# Antibody edits against a Calditrichota YopX protein domain-containing protein

Target sequence: MKHTFLYQEGVWKANGIFSDENRQDIEVNGQMDIRHVKNSWIAESFLEMQLKEPVQIMNRYQIDVPETEQPFLSWTALNMALGPTKGHFVVVGDTIFSLFQTSDGQRGSESFRKIDDQHYHNKGFLIENDKVVSCWEIGWKKNNAE

Starting antibody Fv, numbered sequentially along each chain: VH: EVQLVESGGGLVKPGGSLKLSCTASGFEFRYFPFSWVRQTPEKRLEWVAFIRTRGKSKYYPDTVKGRFTISRDNAENTLYLQMSSLKSEDTAIYYCARANFLAMDYWGLGTTLTVSS VL: DIQMTQSPSSLSASLGGRVTITCKASQDVFKYLAWYQHKPGKGPRLLIHYASNLKPGIPSRFSGSGSGRDYSFSISNLEPEDVATYYCLQYLNFQSFGAGTKLELK

In silico complex, binder last:
Amino acid sequence: MKHTFLYQEGVWKANGIFSDENRQDIEVNGQMDIRHVKNSWIAESFLEMQLKEPVQIMNRYQIDVPETEQPFLSWTALNMALGPTKGHFVVVGDTIFSLFQTSDGQRGSESFRKIDDQHYHNKGFLIENDKVVSCWEIGWKKNNAE
Amino acid sequence: EVQLVESGGGLVKPGGSLKLSCTASGFEFRYFPFSWVRQTPEKRLEWVAFIRTRGKSKYYPDTVKGRFTISRDNAENTLYLQMSSLKSEDTAIYYCARANFLAMDYWGLGTTLTVSS
Amino acid sequence: DIQMTQSPSSLSASLGGRVTITCKASQDVFKYLAWYQHKPGKGPRLLIHYASNLKPGIPSRFSGSGSGRDYSFSISNLEPEDVATYYCLQYLNFQSFGAGTKLELK
Repeated sequence: MKHTFLYQEGVWKANGIFSDENRQDIEVNGQMDIRHVKNSWIAESFLEMQLKEPVQIMNRYQIDVPETEQPFLSWTALNMALGPTKGHFVVVGDTIFSLFQTSDGQRGSESFRKIDDQHYHNKGFLIENDKVVSCWEIGWKKNNAE
Repeated sequence: EVQLVESGGGLVKPGGSLKLSCTASGFEFRYFPFSWVRQTPEKRLEWVAFIRTRGKSKYYPDTVKGRFTISRDNAENTLYLQMSSLKSEDTAIYYCARANFLAMDYWGLGTTLTVSS
Repeated sequence: DIQMTQSPSSLSASLGGRVTITCKASQDVFKYLAWYQHKPGKGPRLLIHYASNLKPGIPSRFSGSGSGRDYSFSISNLEPEDVATYYCLQYLNFQSFGAGTKLELK
């Protein structure tokens, strides 16, 4: 399976929902800009939770890409809310899985399942102290120009 | 309307203690990290404490580490700064600031701490 | 610690003019840099985030640019209400402010 999300440069639009212990089905919108540089992929995301006062989430992912193609990619991310986060992307068939850990000891997982070259479905969750503390379902659509 | 209101400032002698409060309204408090930032008499802005949304992660610069404790009560929409072993260098206006991945997007008007013999 | 070097420490300019303030970071901050306006008796006001993104409601005569370690902030068409102290902030790794730039009108 050839993947496009992360594996090609470009901009992806996000639309989906986020839930936590206190609120269900908060709308999330935004985008991710993916660039490839020497030995790294840089993904910068701007997401917005549609609360009465919107909550913006910005992340900068640095994905280490060795010269030879690998079955997994290590990454680190920076944002103010979760702190430093690190994880791996692992490709299994039509799905990119992510396993990650926040600096607060929370653990998470997500999947990016390919629908076609321009559409991915993303599901994920975060666990702390034997509880699912948040989860999300996001559709990613490649912004094809103009 | 987003509002942040600091209180608890005052005059304290060196070695003393004081607790600042910040009450928030107009938004979902629990989804935002917060900072305490102070303005010194020399007009410098200095970050002094940061707390993430769930209240577990707390961060301080070395200048206040061990003396200041940030905390939050998400049920009461209130942020706190407990200060102890106060020094004259801690004299400042203390601001409560909402962090929102756009840096600190809303600030209170501040509360003044004066540490003087 | 990421150190921010802000220049100049003060500026004097005429109404309708243009000023530019710079900040240099001790290391790459990847555009996680904000600009604030501060007036006595008020809290600081966020103008620009992510180096160049204007906060909603801020007039377009304020602008920011830069990348890596080097960032600039400009005000065009200066107005009396622009008299203030301006600060840069890096927010990549915790929070560090520049020393500030006091803007006065001639």

All structures and effects here come from computation, not from experiment.

## The VH loops and CDR-L3

Round 1. Is VH R30D + VL Q95M expected to keep, gain or lose binding relative to the starting design, the current lead?

Prediction: It likely loses a great deal, and the lead stays. VH R30 in CDR-H1 rests against target N22, while VL Q95 in CDR-L3 has no stable contact. The variant cannot be placed reliably on the target, and neither edit can be blamed individually.

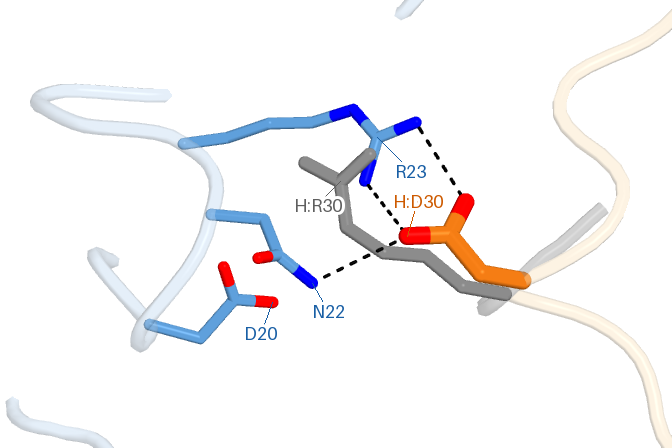
VH R30D near target D20, N22 and R23, with the old side chain gray, the new one orange and target residues blue. Here and below, any dashes link polar atoms that lie close in one sampled model; the description keeps to bonds found in a majority of the models.

Round 2. Which is predicted to bind more tightly, VH F50E + VH Y106L + VL Y91Q or the current lead?

Prediction: The lead, by far. VH F50 in CDR-H2 lies against target M80, VH Y106 grazes target E53, and VL Y91 has no lasting contact. No trustworthy complex emerges. A charge beside methionine may be unfavorable, but removing the two tyrosines could also unsettle the loops.

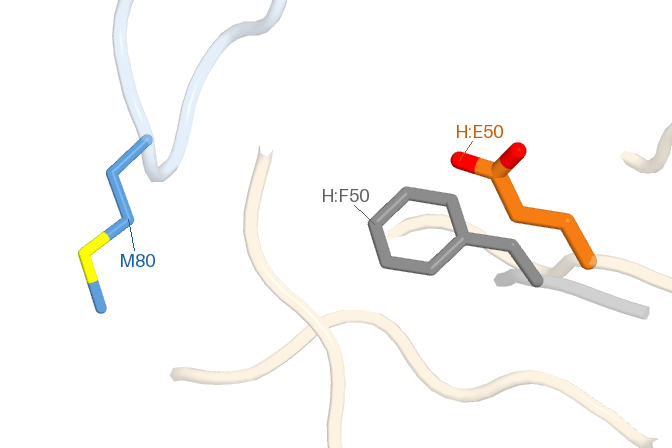
VH F50E beside target M80.

Round 3. Is VH R98H + VH N100G + VL L92P predicted to strengthen or weaken binding?

Prediction: It weakens binding and is set aside. In CDR-H3, VH R98 forms a salt bridge with target E53 and VH N100 hydrogen-bonds to target Q56. Histidine and glycine keep neither interaction, and the VH E28 salt bridge to target R23 also disappears. New contacts, including VL P92 against target M80, apparently do not make up for these polar losses.

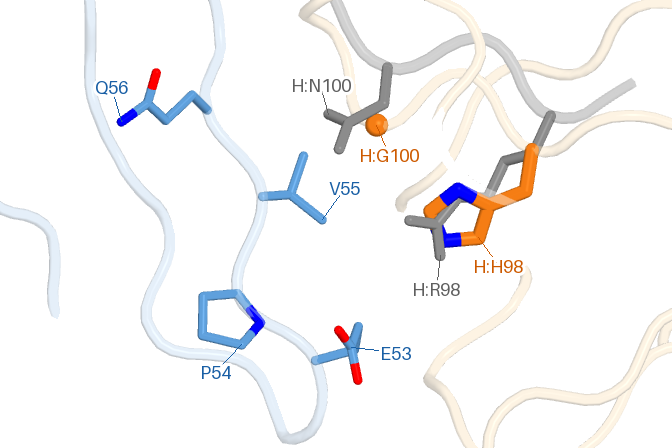
VH N100G and VH R98H near target E53, P54, V55 and Q56.

## Contacts with target E44, M80 and R60

Round 4. Is VL Y50Q a neutral change for predicted binding?

Prediction: No, it is detrimental, so the tyrosine stays. VL Y50 in CDR-L2 hydrogen-bonds to target E44. With glutamine, the binding arrangement is uncertain. Glutamine can donate hydrogen bonds too, but probably lacks the reach and rigidity of the tyrosine.

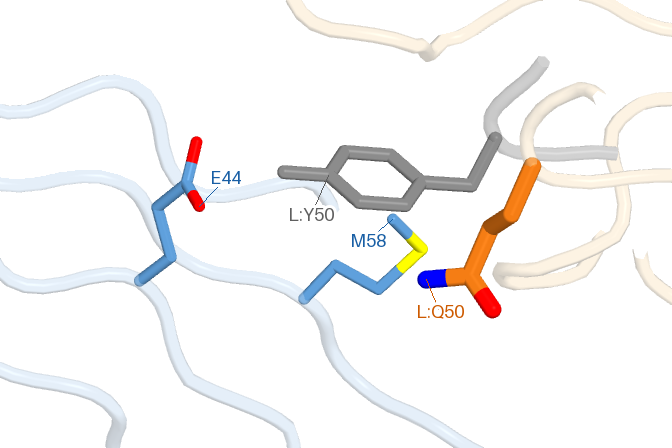
VL Y50Q near target E44 and M58.

Round 5. How would VH R52G change the modelled engagement with the target?

Prediction: It weakens engagement greatly and is dropped. VH R52 in CDR-H2 hydrogen-bonds to the backbone of target M80 and lies along target L82 and G83. Glycine can supply neither the polar tip nor the long stem, which may explain why no dependable docking remains.

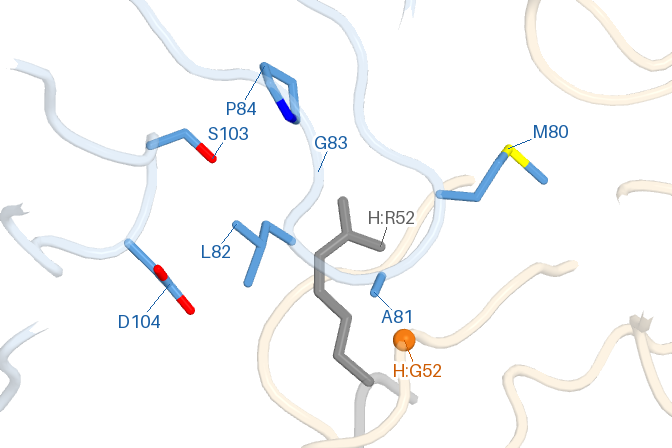
VH R52G beside the target loop from M80 to P84, with target S103 and D104 nearby.

Round 6. Should we expect VL Y32S to keep, gain or lose binding?

Prediction: It likely loses much of it, leaving the lead unchanged. VL Y32 in CDR-L1 presses against target R60, and aromatic rings generally pair well with arginine. The serine variant has no convincing placement, suggesting that a hydroxyl without the ring is insufficient.

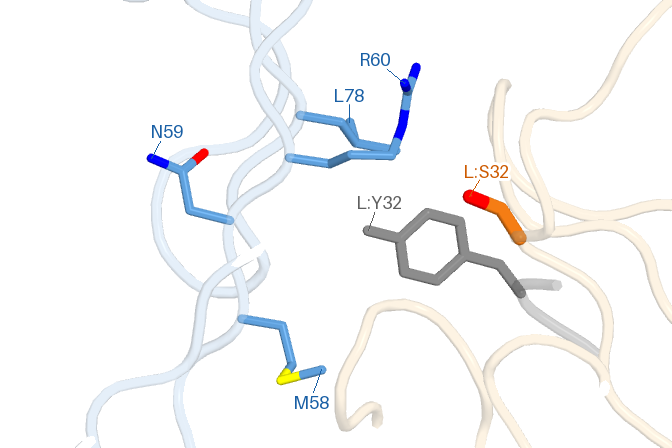
VL Y32S near target M58, N59, R60 and L78.

## CDR-H3 and the strand carrying target Q56

Round 7. Between VH A99V and the current lead, which is expected to bind more tightly?

Prediction: The variant, which becomes the lead. Alanine and valine both merely brush target M80, but their surroundings differ. VH N100 gains a hydrogen bond to the backbone of target P54, VH F101 pairs backbone to backbone with target Q56, and VH K56 settles against target E128. Valine favors extended backbones and may help align CDR-H3 with the target strand.

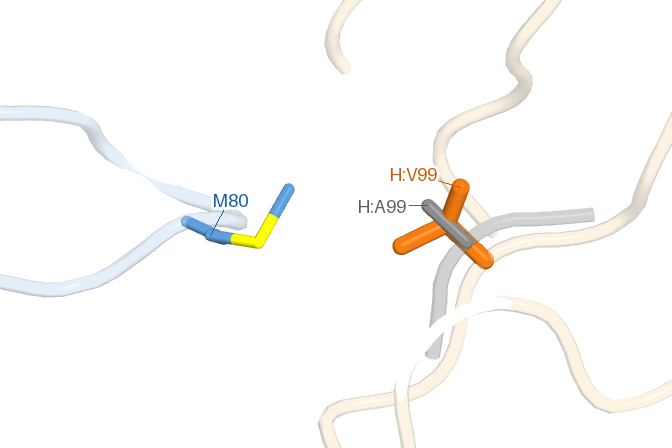
VH A99V beside target M80.

Round 8. Does VH F101V strengthen or weaken predicted binding?

Prediction: It weakens binding and is not kept. Like phenylalanine, valine touches target Q56 and M58, but the backbone hydrogen bond to Q56 is lost, as is the bond from VH N100 to target P54. Branching so close to the main chain may disturb the loop's alignment here.

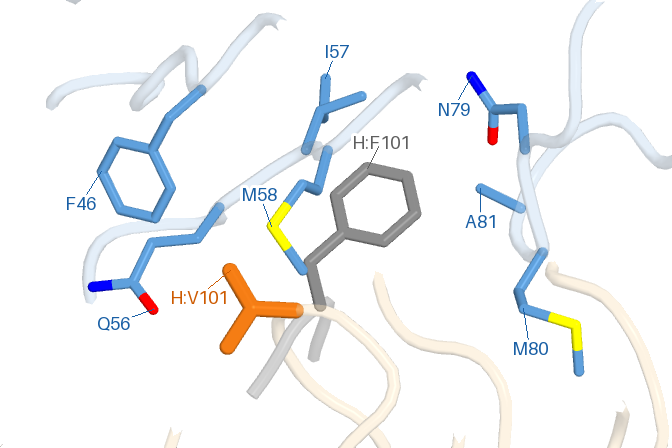
VH F101V near target Q56, M58 and M80.

Round 9. Is VH F101G neutral as far as computed binding goes?

Prediction: No, it is beneficial and joins VH A99V in the current lead. Glycine gives up the ring's contacts with target Q56 and M58 but retains the backbone hydrogen bond to Q56. Together with the valine result, this suggests that close main-chain pairing matters more here than hydrophobic bulk.

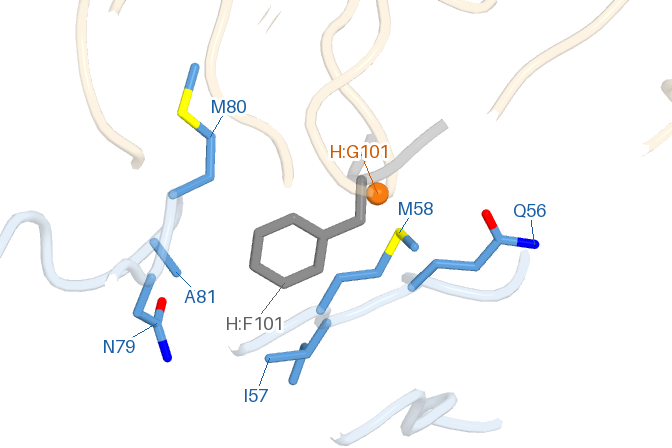
VH F101G near target Q56, M58 and M80.

## CDR-H1 and other loops around the site

Round 10. What would VH Y31N do to predicted engagement?

Prediction: It weakens engagement sharply and is discarded. VH Y31 hydrogen-bonds to target D20 and nestles among target D20, R23, I26, M49 and L51. Asparagine retains only the L51 contact, and the VH E28 salt bridge to target R23 goes too. This partly greasy, partly polar patch seems to need both ring and hydroxyl.

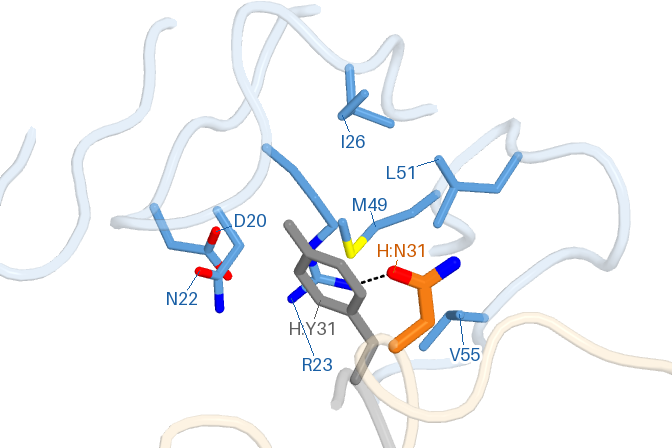
VH Y31N among target D20, R23, I26, M49 and L51.

Round 11. Is VH E28Y + VH Y31W + VH G101L likely to keep, gain or lose binding?

Prediction: It likely loses heavily, and the lead stands. The edits remove the acid paired with target R23 and the hydroxyl bonded to target D20, while adding bulk beside target Q56. Any of these could hurt, but the complex is too uncertain to tell which does.

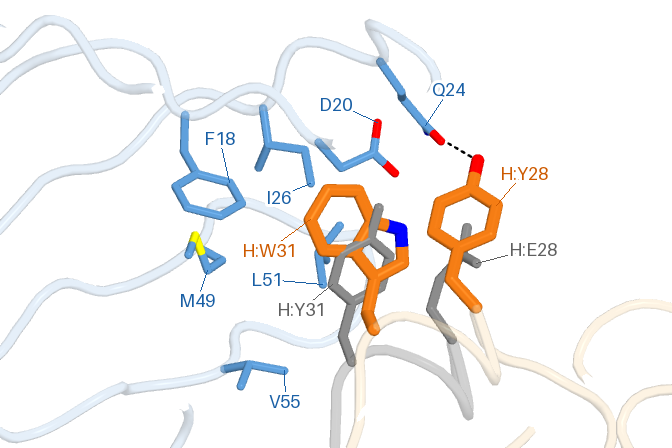
VH Y31W and VH E28Y near target D20, I26, M49, L51 and V55.

Round 12. Compared with the current lead, is VH F32L + VH F50W + VL Y32H modelled to bind more tightly?

Prediction: No, the lead is far ahead and remains in place. VH L32 keeps the phenylalanine's contact with target V55 but not with E53, while VH W50 still meets target M80. VL H32 only skims target E44, losing the hydrogen bond that tyrosine makes there in the lead, along with its contact with target R60. That loss fits the serine result, although the VH edits may contribute.

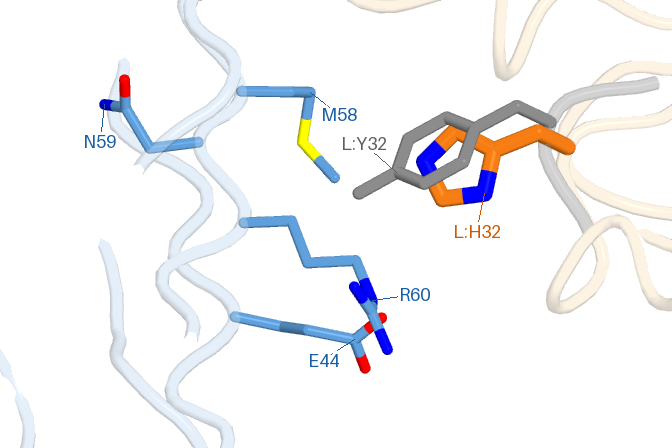
VL Y32H near target E44, M58 and R60.

Round 13. Is VH E28D + VL K55Q predicted to strengthen or weaken binding?

Prediction: It strengthens binding, and both edits enter the lead. The shorter aspartate preserves the salt bridge with target R23, and neither residue at VL 55 in CDR-L2 has a persistent contact. VH R30 now sits near target R23, a normally unfavorable meeting of like charges. The contacts do not explain the gain or show which edit provides it.

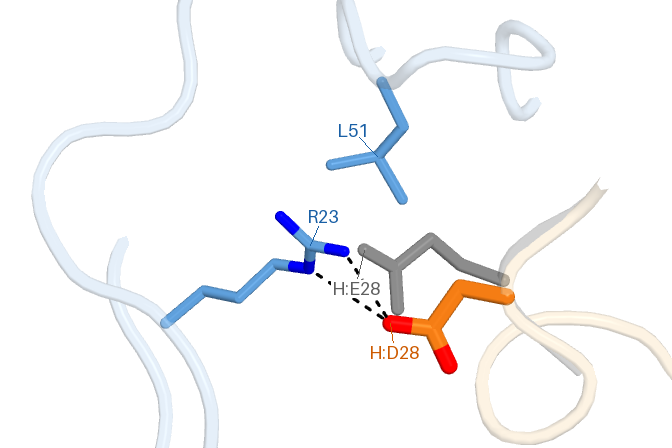
VH E28D near target R23 and L51.

Round 14. Would VH Y31P be neutral for predicted binding?

Prediction: No, it is severely detrimental, and tyrosine is retained. Proline touches only target V55, abandoning the D20 hydrogen bond and the surrounding patch. VH R30 also loses target N22, and VH R52 trades a salt bridge with target D104 for a bond to the target M80 backbone. As with asparagine, the residue seems too small, and proline may also reshape the loop.

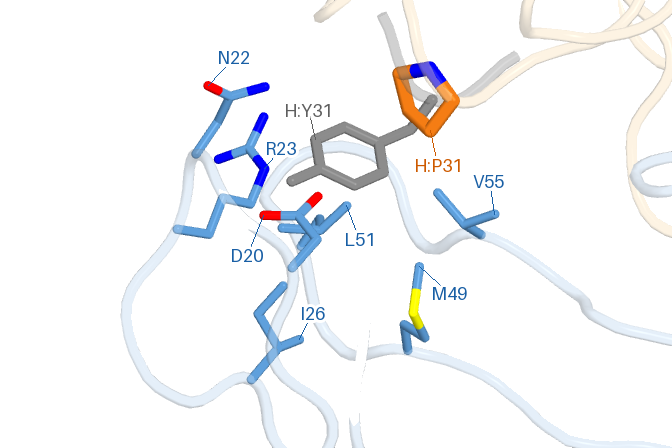
VH Y31P among target D20, N22, R23, I26, M49, L51 and V55.

## The surface around target L78, M80 and A81

Round 15. How would VH F50R + VL F30L + VL L92F alter computed engagement?

Prediction: It weakens engagement and is not adopted. VH F50 now rests on target A81, a contact arginine does not keep. VL L30 still meets target R60, but VL F92 scarcely reaches target L78, which leucine packs against. Poorer nonpolar fit is a plausible cause, despite a new contact between VH P33 and target M80.

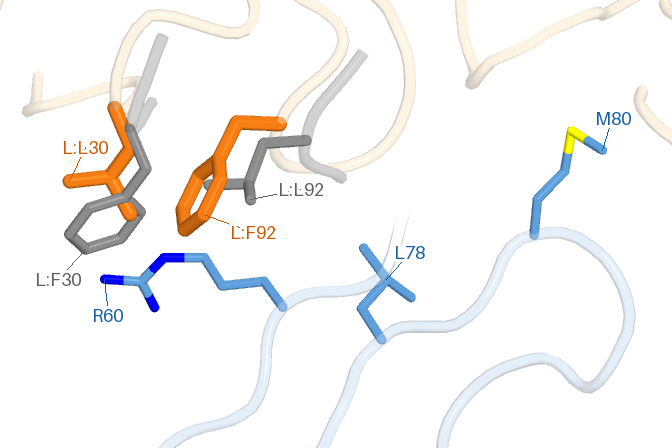
VL F30L and VL L92F near target R60, L78 and M80.

Round 16. Is VH L102G + VH A103P + VL F94G expected to keep, gain or lose binding?

Prediction: It likely gains, and becomes the current lead. VH L102 leans on target M80, whereas glycine hardly touches it. VH 103 and VL 94 lack stable target contacts before and after. Glycine and proline might favor a useful CDR-H3 shape, but the contacts do not account for the improvement, and no single edit can be credited.

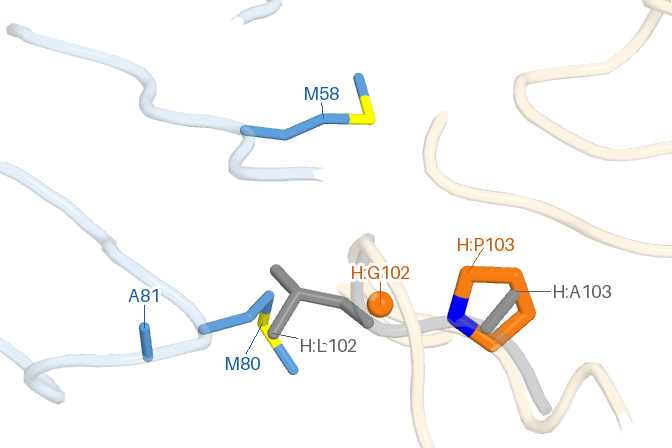
VH L102G and VH A103P near target M58, M80 and A81.

## What the predictions favor

The best design overall is the round 16 variant, carrying VH E28D + A99V + F101G + L102G + A103P and VL K55Q + F94G. It is predicted to bind far better than the start, with a confidently modelled interface.

Its sequence: VH: EVQLVESGGGLVKPGGSLKLSCTASGFDFRYFPFSWVRQTPEKRLEWVAFIRTRGKSKYYPDTVKGRFTISRDNAENTLYLQMSSLKSEDTAIYYCARVNGGPMDYWGLGTTLTVSS VL: DIQMTQSPSSLSASLGGRVTITCKASQDVFKYLAWYQHKPGKGPRLLIHYASNLQPGIPSRFSGSGSGRDYSFSISNLEPEDVATYYCLQYLNGQSFGAGTKLELK

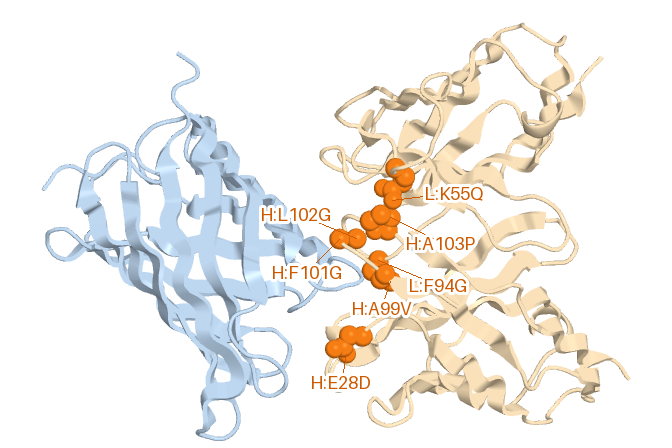
The whole final complex, with the target pale blue, the binder pale orange and side chains that differ from the start as orange spheres.

The predictions favor tyrosine at VH 31, bonding to target D20 and covering I26, M49 and L51. They also favor tyrosines at VL 32 and VL 50, both bonding to target E44, with VL Y32 lying against target R60. The long arginine at VH 52 suits the target loop around A81 and L82.

Along target P54 to Q56, the models prefer hydrogen bonds to bulk: valine at VH 99, asparagine at VH 100 and glycine at VH 101 go with close backbone pairing. The best design also matches charges, with VH D28 facing target R23, VH R98 facing target E53, and VH R54 and K56 facing target E128, though these pairings are not tested in isolation.

The clearest changes to avoid are shrinking the three tyrosines or VH R52, and placing valine at VH 101. Charged residues at VH 50 and replacements for VL L92 also accompany predicted losses, but only in combined edits, so those warnings are less certain.